# Redesigning a minibinder for a KTSC domain protein

The target is a KTSC domain-containing protein from Marinobacter.

Target sequence: MKEHEIRARREENRVDSVKIVRSPSNAHEWVILFKDIEGKTFFLISDDDHVCSYPNLDATVEALDALGFARAEVLF

Starting binder: MSGEIVSPEAVERIAAEAMSRISRAPSAEDAQEVLNEVIEENAGKEFEFDDEDDDEAGFAALILAYYLEYQRKREAS

The two are predicted to dock like this:
């Protein structure tokens, strides 16, 4: 899901949960998983049609803050 | 009802097959649909690196990790 779509869903209160998970294959790679109120899982997709990942928690949290999210769960 | 226990080796095979399906998707949006299908297909299974009620999130992260590595390799070549 693209950034503008995630922002729109957040503003409409259609995002049920946000989870930050570490890549099991790379300890320096983090991804954000969104779940909507219907239970579907989404990941963040760049305008270049790439799945976004981050090198550390700081970058991941900054991305979520830029999208306007107030909280997330971190799964280790 | 009893859940099937999935070994770490079986999880890697399921993830590799899922990654193959996801990597063939014509778009990231279609890849997202395949991810949800894989999660549904494996619903009710118990994974050995079980993180409570977040087995779906852990499984999704594993599949995405393989896809991210594949995505980088495609772009580097």
């Amino acid at each position: 899901m693209k950034e503008h779509e995630i922002r729109a869903r957040r503003e409409e209160n259609r995002v049920d949960s946000v989870k930050i998970v570490r890549s099991p294959s790379n300890a320096h790679e983090w991804v954000i998983l969104f779940k909507d109120i219907e239970g579907k899982t989404f990941f963040l997709i760049s305008d270049d049609d790439h799945v976004c990942s981050y090198p550390n928690l700081d970058a991941t949290v900054e991305a979520l803050d830029a999208l306007g999210f107030a909280r997330a769960e971190v799964l280790f | 009802m009893s859940g099937e226990i999935v070994s770490p080796e079986a999880v890697e095979r399921i993830a590799a097959e899922a990654m193959s399906r996801i990597s063939r998707a014509p778009s990231a949006e279609d890849a997202q649909e395949v991810l949800n299908e894989v999660i549904e297909e494996n619903a009710g299974k118990e994974f050995e690196f079980d993180d409570e009620d977040d087995d779906e999130a852990g499984f999704a992260a594993l599949i995405l990790a393989y896809y991210l590595e594949y995505q980088r390799k495609r772009e580097a070549s």

All the structures and binding outcomes here are computed predictions, not measurements.

## Helix 3 and the start of helix 2

Q: What's the likely effect of the binder mutation L68I?

A: Likely a gain in binding. On helix 3, L68 rests against target E29, V51 and S53, whereas isoleucine keeps only V51. Nearby, binder Q71 gains a hydrogen bond to the backbone of target D49, so the branched side chain may let the helix settle more favorably. This variant becomes the template, the best design so far, on which new mutations are made and judged.

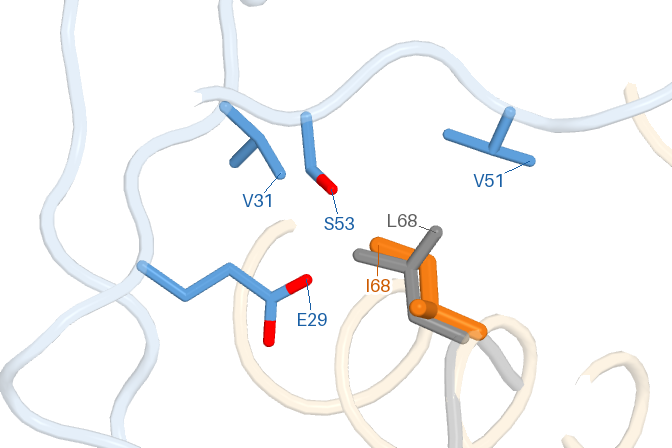
L68I, with the old side chain in gray, the new one in orange, and target E29, V31, V51 and S53 in blue. Dashes in these pictures mark polar contacts in a single prediction; the description keeps to bonds found in a majority of the models.

Q: Is the E29R, Q71F variant expected to bind the target worse?

A: Yes, far worse, and no reliable complex is predicted. Binder E29 lies on target I45, close to the like charge of target E5, which arginine might seem to suit. But phenylalanine cannot make Q71's hydrogen bonds to the backbone of target D49 and V51. Either mutation could be responsible, and neither is kept.

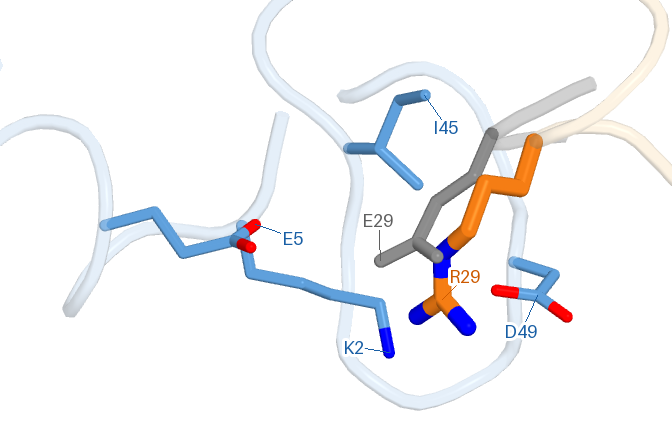
Binder E29R beside target K2, E5, I45 and D49.

Q: How does S27T affect the binder's affinity for the target?

A: It has no discernible effect on predicted affinity. Serine and threonine both only graze target D49 from this loop position, so the extra methyl group appears to have little to do. The template keeps S27.

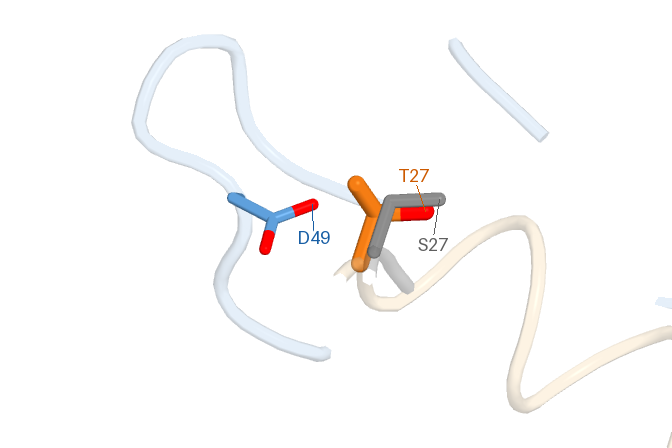
S27T beside target D49.

## Helix 2 and the target strand around T41

Q: What's the likely effect of Q32S, N36E and A57S together?

A: Likely a large loss in binding, with no dependable pose. In the template, Q32 hydrogen-bonds to the backbone of target M1 and F43, and N36 to that of target T41, while A57 just brushes target K19, L33 and L75. Serine at 32 is probably too short for the same bonds, and glutamate at 36 lacks asparagine's donor group. The template stands.

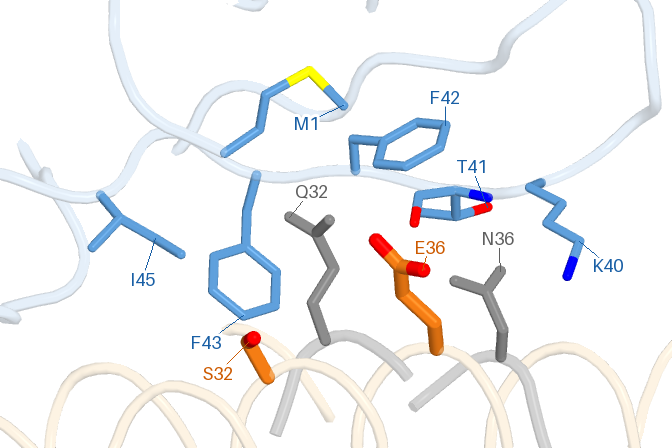
N36E and Q32S laid onto the template's pose, near target M1, K40, T41 and F43.

Q: Is the Q32I, Y67I, E75S variant predicted to bind worse?

A: Yes, much worse, and it cannot be placed with confidence. Isoleucine has no polar group to replace Q32's bonds to the target backbone. The variant also shrinks Y67, which leans on target V51, and E75, which hydrogen-bonds to target H50, so the damage may be shared. It is dropped.

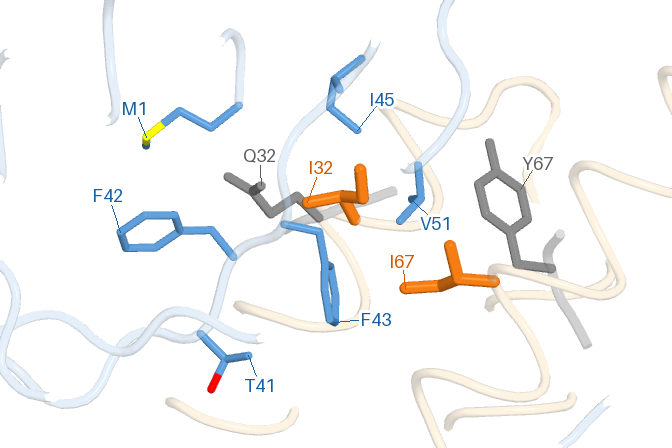
Q32I and Y67I with target M1, F42, F43 and V51.

Q: What do N36Q, A65T and E75Q do to affinity?

A: Predicted affinity falls sharply, and no convincing complex emerges. Though the mutations look mild, glutamine's extra length may spoil the fit of N36 against target K40 and T41. Threonine adds bulk where A65 skims target S23, P24 and S25, and E75Q removes a charge beside target H50. The cause is unresolved, and the template is unchanged.

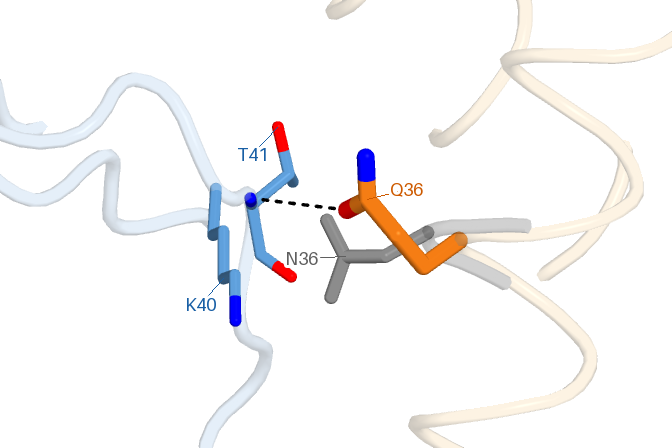
N36Q beside target K40 and T41.

Q: What's the likely effect of Q32E, L35F and E75D?

A: Likely a gain in binding. E32 keeps the hydrogen bonds to the backbone of target M1 and F43, and now also packs against M1. The larger F35 covers target T41 as well as F43, and D75 holds target H50 as E75 did. Fuller packing with the polar bonds intact is a plausible reason, though no single mutation can be credited. All three enter the template.

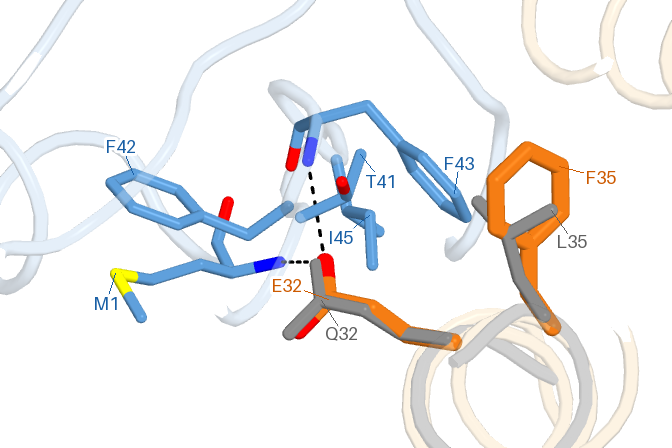
Q32E and L35F with target M1, T41, F42 and F43.

## In and around the nonpolar patch at target F43

Q: Is the N36I, A60E, L64A variant expected to bind worse?

A: Yes, far worse, with no trustworthy pose. Binder L64 nestles against target V31, F43 and V51, and alanine probably leaves a hollow there. A60E brings a charge up to the nonpolar target L33, while isoleucine at 36 cannot supply the side-chain hydrogen bond to target T41. Any of these could hurt, and none is kept.

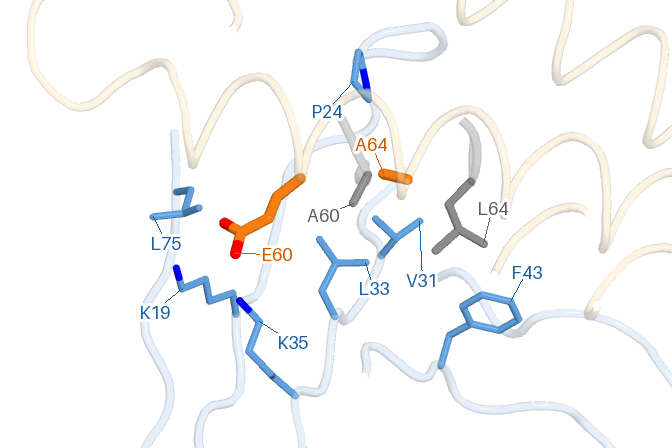
L64A and A60E laid onto the template's pose, near target V31, L33 and F43.

Q: How do E32Q and I68L change affinity?

A: Predicted affinity decreases. Both restore starting residues: Q32 keeps the backbone bonds and adds contact with target I45, and L68 again reaches target E29 and S53. Binder A65 also meets target P24. However, binder E29, A61 and L64 lose their packing on target I45, P24 and V51, respectively. Extra contact at the mutated sites may come at the expense of fit elsewhere. E32 and I68 stay.

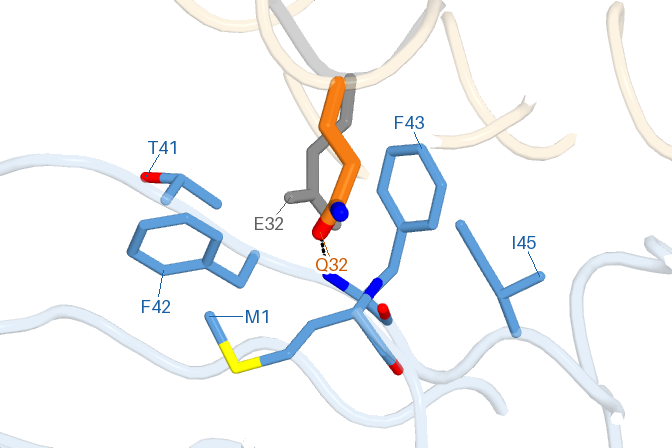
E32Q with target M1, F42, F43 and I45.

Q: What's the likely effect of E32R, E69T and R74Y?

A: Likely a large loss in binding, leaving the pose uncertain. E32 accepts hydrogen bonds from the target backbone, a job that the long, positive arginine side chain is poorly built for. E69T removes a like charge near target E29, and R74 hardly reaches target H50. Position 32 is the natural suspect, although it is not tested alone. The template stands.

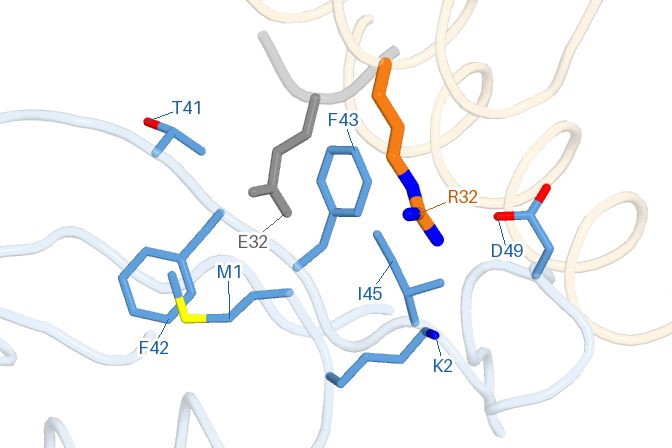
E32R laid onto the template's pose, near target M1, K2, F42 and F43.

Q: Is the E32S, E56D, L62M variant predicted to bind worse?

A: Yes, much worse, and no reliable binding mode is found. Serine probably falls short of the backbone of target M1 and F43. Shortening E56 may also strain its salt bridge with target K35, and L62M alters the side chain resting on target P24. None carries forward.

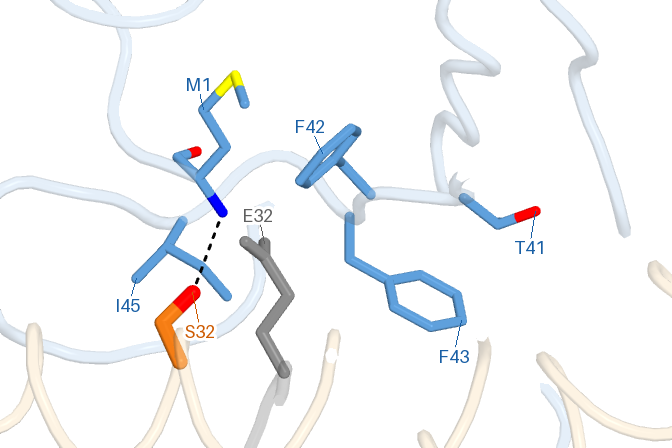
E32S with target M1, T41, F42 and F43.

## Helix 1 and the edges of the interface

Q: What happens to affinity with E4P, I22M and A65S?

A: Predicted affinity increases. From helix 1, M22 reaches target F43, whereas I22 had no lasting contact with the target. Flexible, nonpolar methionine suits an aromatic ring, which may explain the gain. Position 4 stays off the interface, and S65, like alanine, only skims target S23, P24 and S25, but either could contribute. All three join the template.

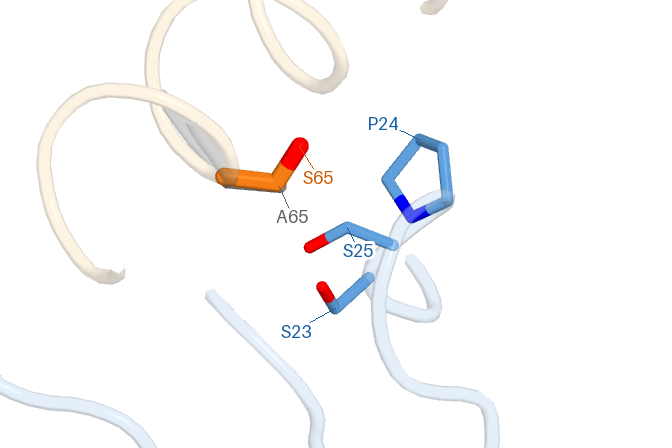
A65S beside target S23, P24 and S25.

Q: What's the likely effect of D54Q, A57Y and A60W?

A: Likely a loss in binding. Y57 gains packing against target K19 and L75, W60 stays on target L33, and binder F35 now reaches L33 too. But the salt bridges from binder D54 to target K19 and from binder E56 to target K35 disappear. Aromatic bulk seems not to repay that loss, and the variant is set aside.

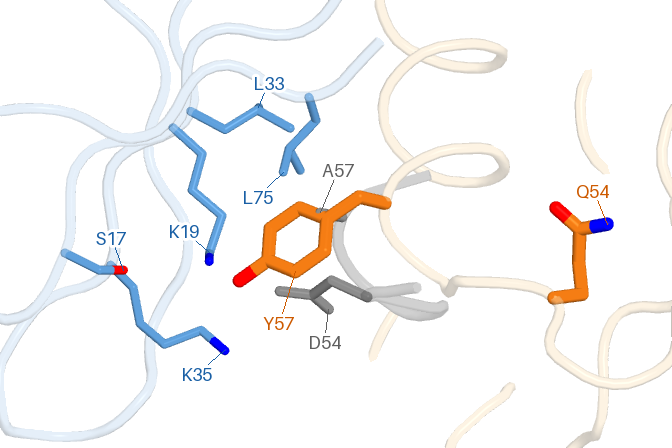
A57Y and D54Q with target K19, L33, K35 and L75.

Q: Is the E29D, L62V, S65N variant expected to bind worse?

A: No, about equally. Binder D29 forms a salt bridge with target K2 but sits near the negative target E5 and D49. N65 hydrogen-bonds to target S23, V62 still meets target P24, and binder A60 loses touch with target L33. The gains and costs may cancel, and the template stays as it is.

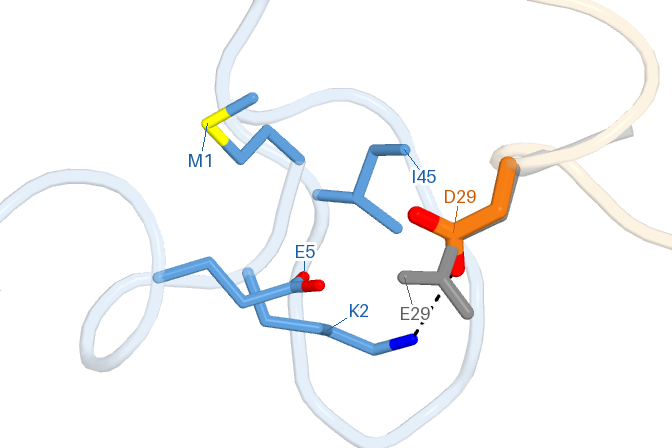
Binder E29D with target M1, K2, E5 and I45.

Q: How do E12R and S77Q affect affinity?

A: Predicted affinity increases. Neither position 12, on helix 1, nor position 77, at the binder's end, touches the target consistently before or after, so the contacts don't explain the result. Both mutations are carried forward.

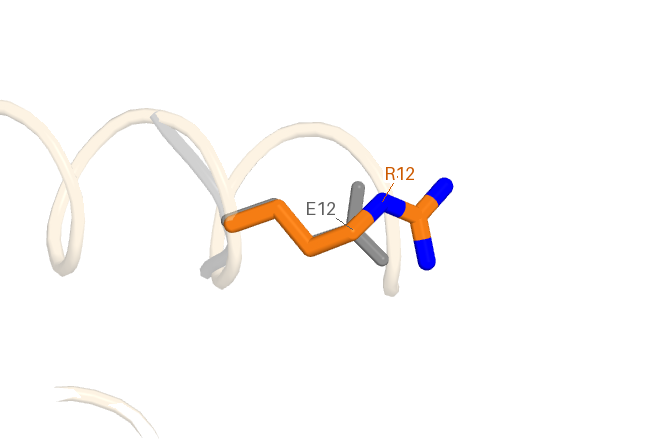
E12R, with no target residue close enough to be drawn.

## The target's N-terminus and loops

Q: What's the likely effect of E29W, E32A and N36H?

A: Likely a loss in binding. W29 keeps target I45 but gives up K2. A32 still touches target F43 and H36 target K40, yet the hydrogen bonds to the backbone of target M1, F43 and T41 are gone, as is binder R72's bond to target S53. These bonds probably add strength, although a pose survives here without them. The template is unchanged.

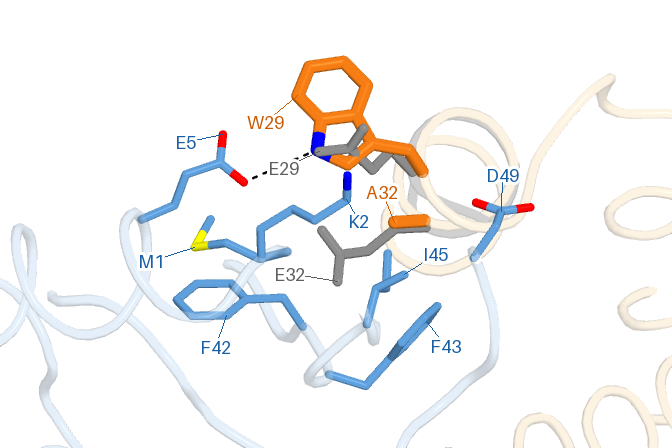
Binder E29W and E32A with target M1, K2, F43 and I45.

Q: Is the A28Y, L62I, D75N variant predicted to bind worse?

A: Yes, worse. Little A28 tucks against target I45 and D49, with a backbone hydrogen bond to D49. Tyrosine trades D49 for packing on target K2 and a bond to target E5, while binder E29 loses target K2 and I45, and binder E32 its packing on target M1. I62 and N75 preserve the earlier contacts, which suggests crowding at 28. None is kept.

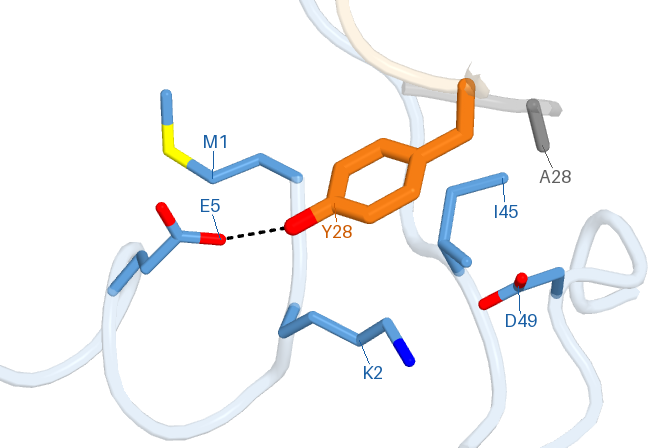
A28Y with target M1, K2, E5, I45 and D49.

Q: What do S65N, E69Y and Q71S do to affinity?

A: Predicted affinity decreases. In the current template, S65 hydrogen-bonds to target S25. N65 bonds instead to target S23 and the backbone of R22, and Y69 leans on target S25. S71 loses Q71's hold on target D49, H50 and V51. Binder F35 gains target L33, but A60 leaves it, and binder A61 and L62 leave target P24. Since S65N was tolerated in another combination, Q71S is a plausible cause, though unproven. The template stands.

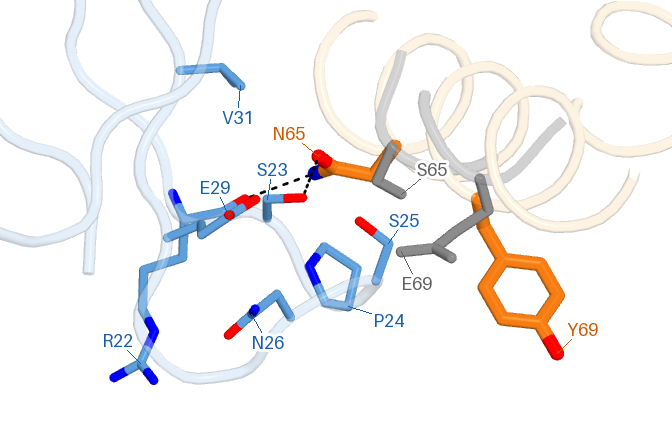
S65N and E69Y with target R22, S23, P24 and S25.

## The whole interface

The best design is the variant that introduces E12R and S77Q. It carries E4P, E12R, I22M, Q32E, L35F, A65S, L68I, E75D and S77Q, and is predicted to bind far better than the start, with a confidently modelled interface.

Final binder: MSGPIVSPEAVRRIAAEAMSRMSRAPSAEDAEEVFNEVIEENAGKEFEFDDEDDDEAGFAALILSYYIEYQRKRDAQ

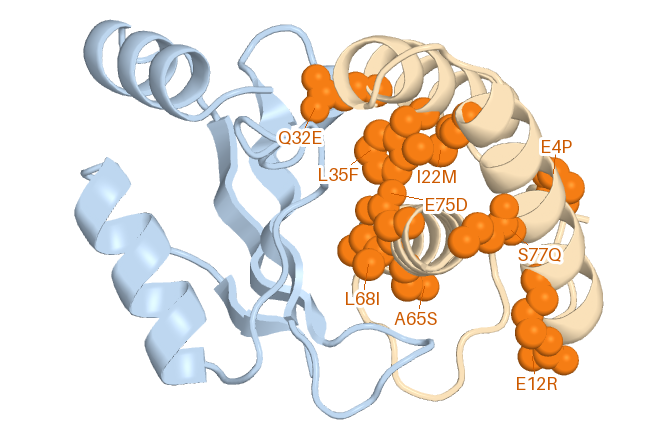
The final complex, with the target in pale blue, the binder in pale orange and the side chains that differ from the start as orange spheres.

The predictions favor a nonpolar center, with binder M22, F35 and L64 around target F43, and binder L64, Y67 and I68 against target V51. Beside it, they favor polar side chains that reach the target's backbone: E32 for target M1 and F43 (glutamine makes these bonds too), N36 for target T41, and Q71 for target D49 and V51. At the edges, acidic D54 and E56 pair with target K19 and K35, D75 hydrogen-bonds to target H50, and small A28 fits against target I45 and D49.

The predictions disfavor variants that put a short, nonpolar or positive side chain at 32, replace N36 or Q71, shrink L64, enlarge A28 or A60, or give up the salt bridges to target K19 and K35. These warnings come from combined mutations, so each is an inference. Together they suggest adding packing only where it leaves the backbone hydrogen bonds and charge pairs in place.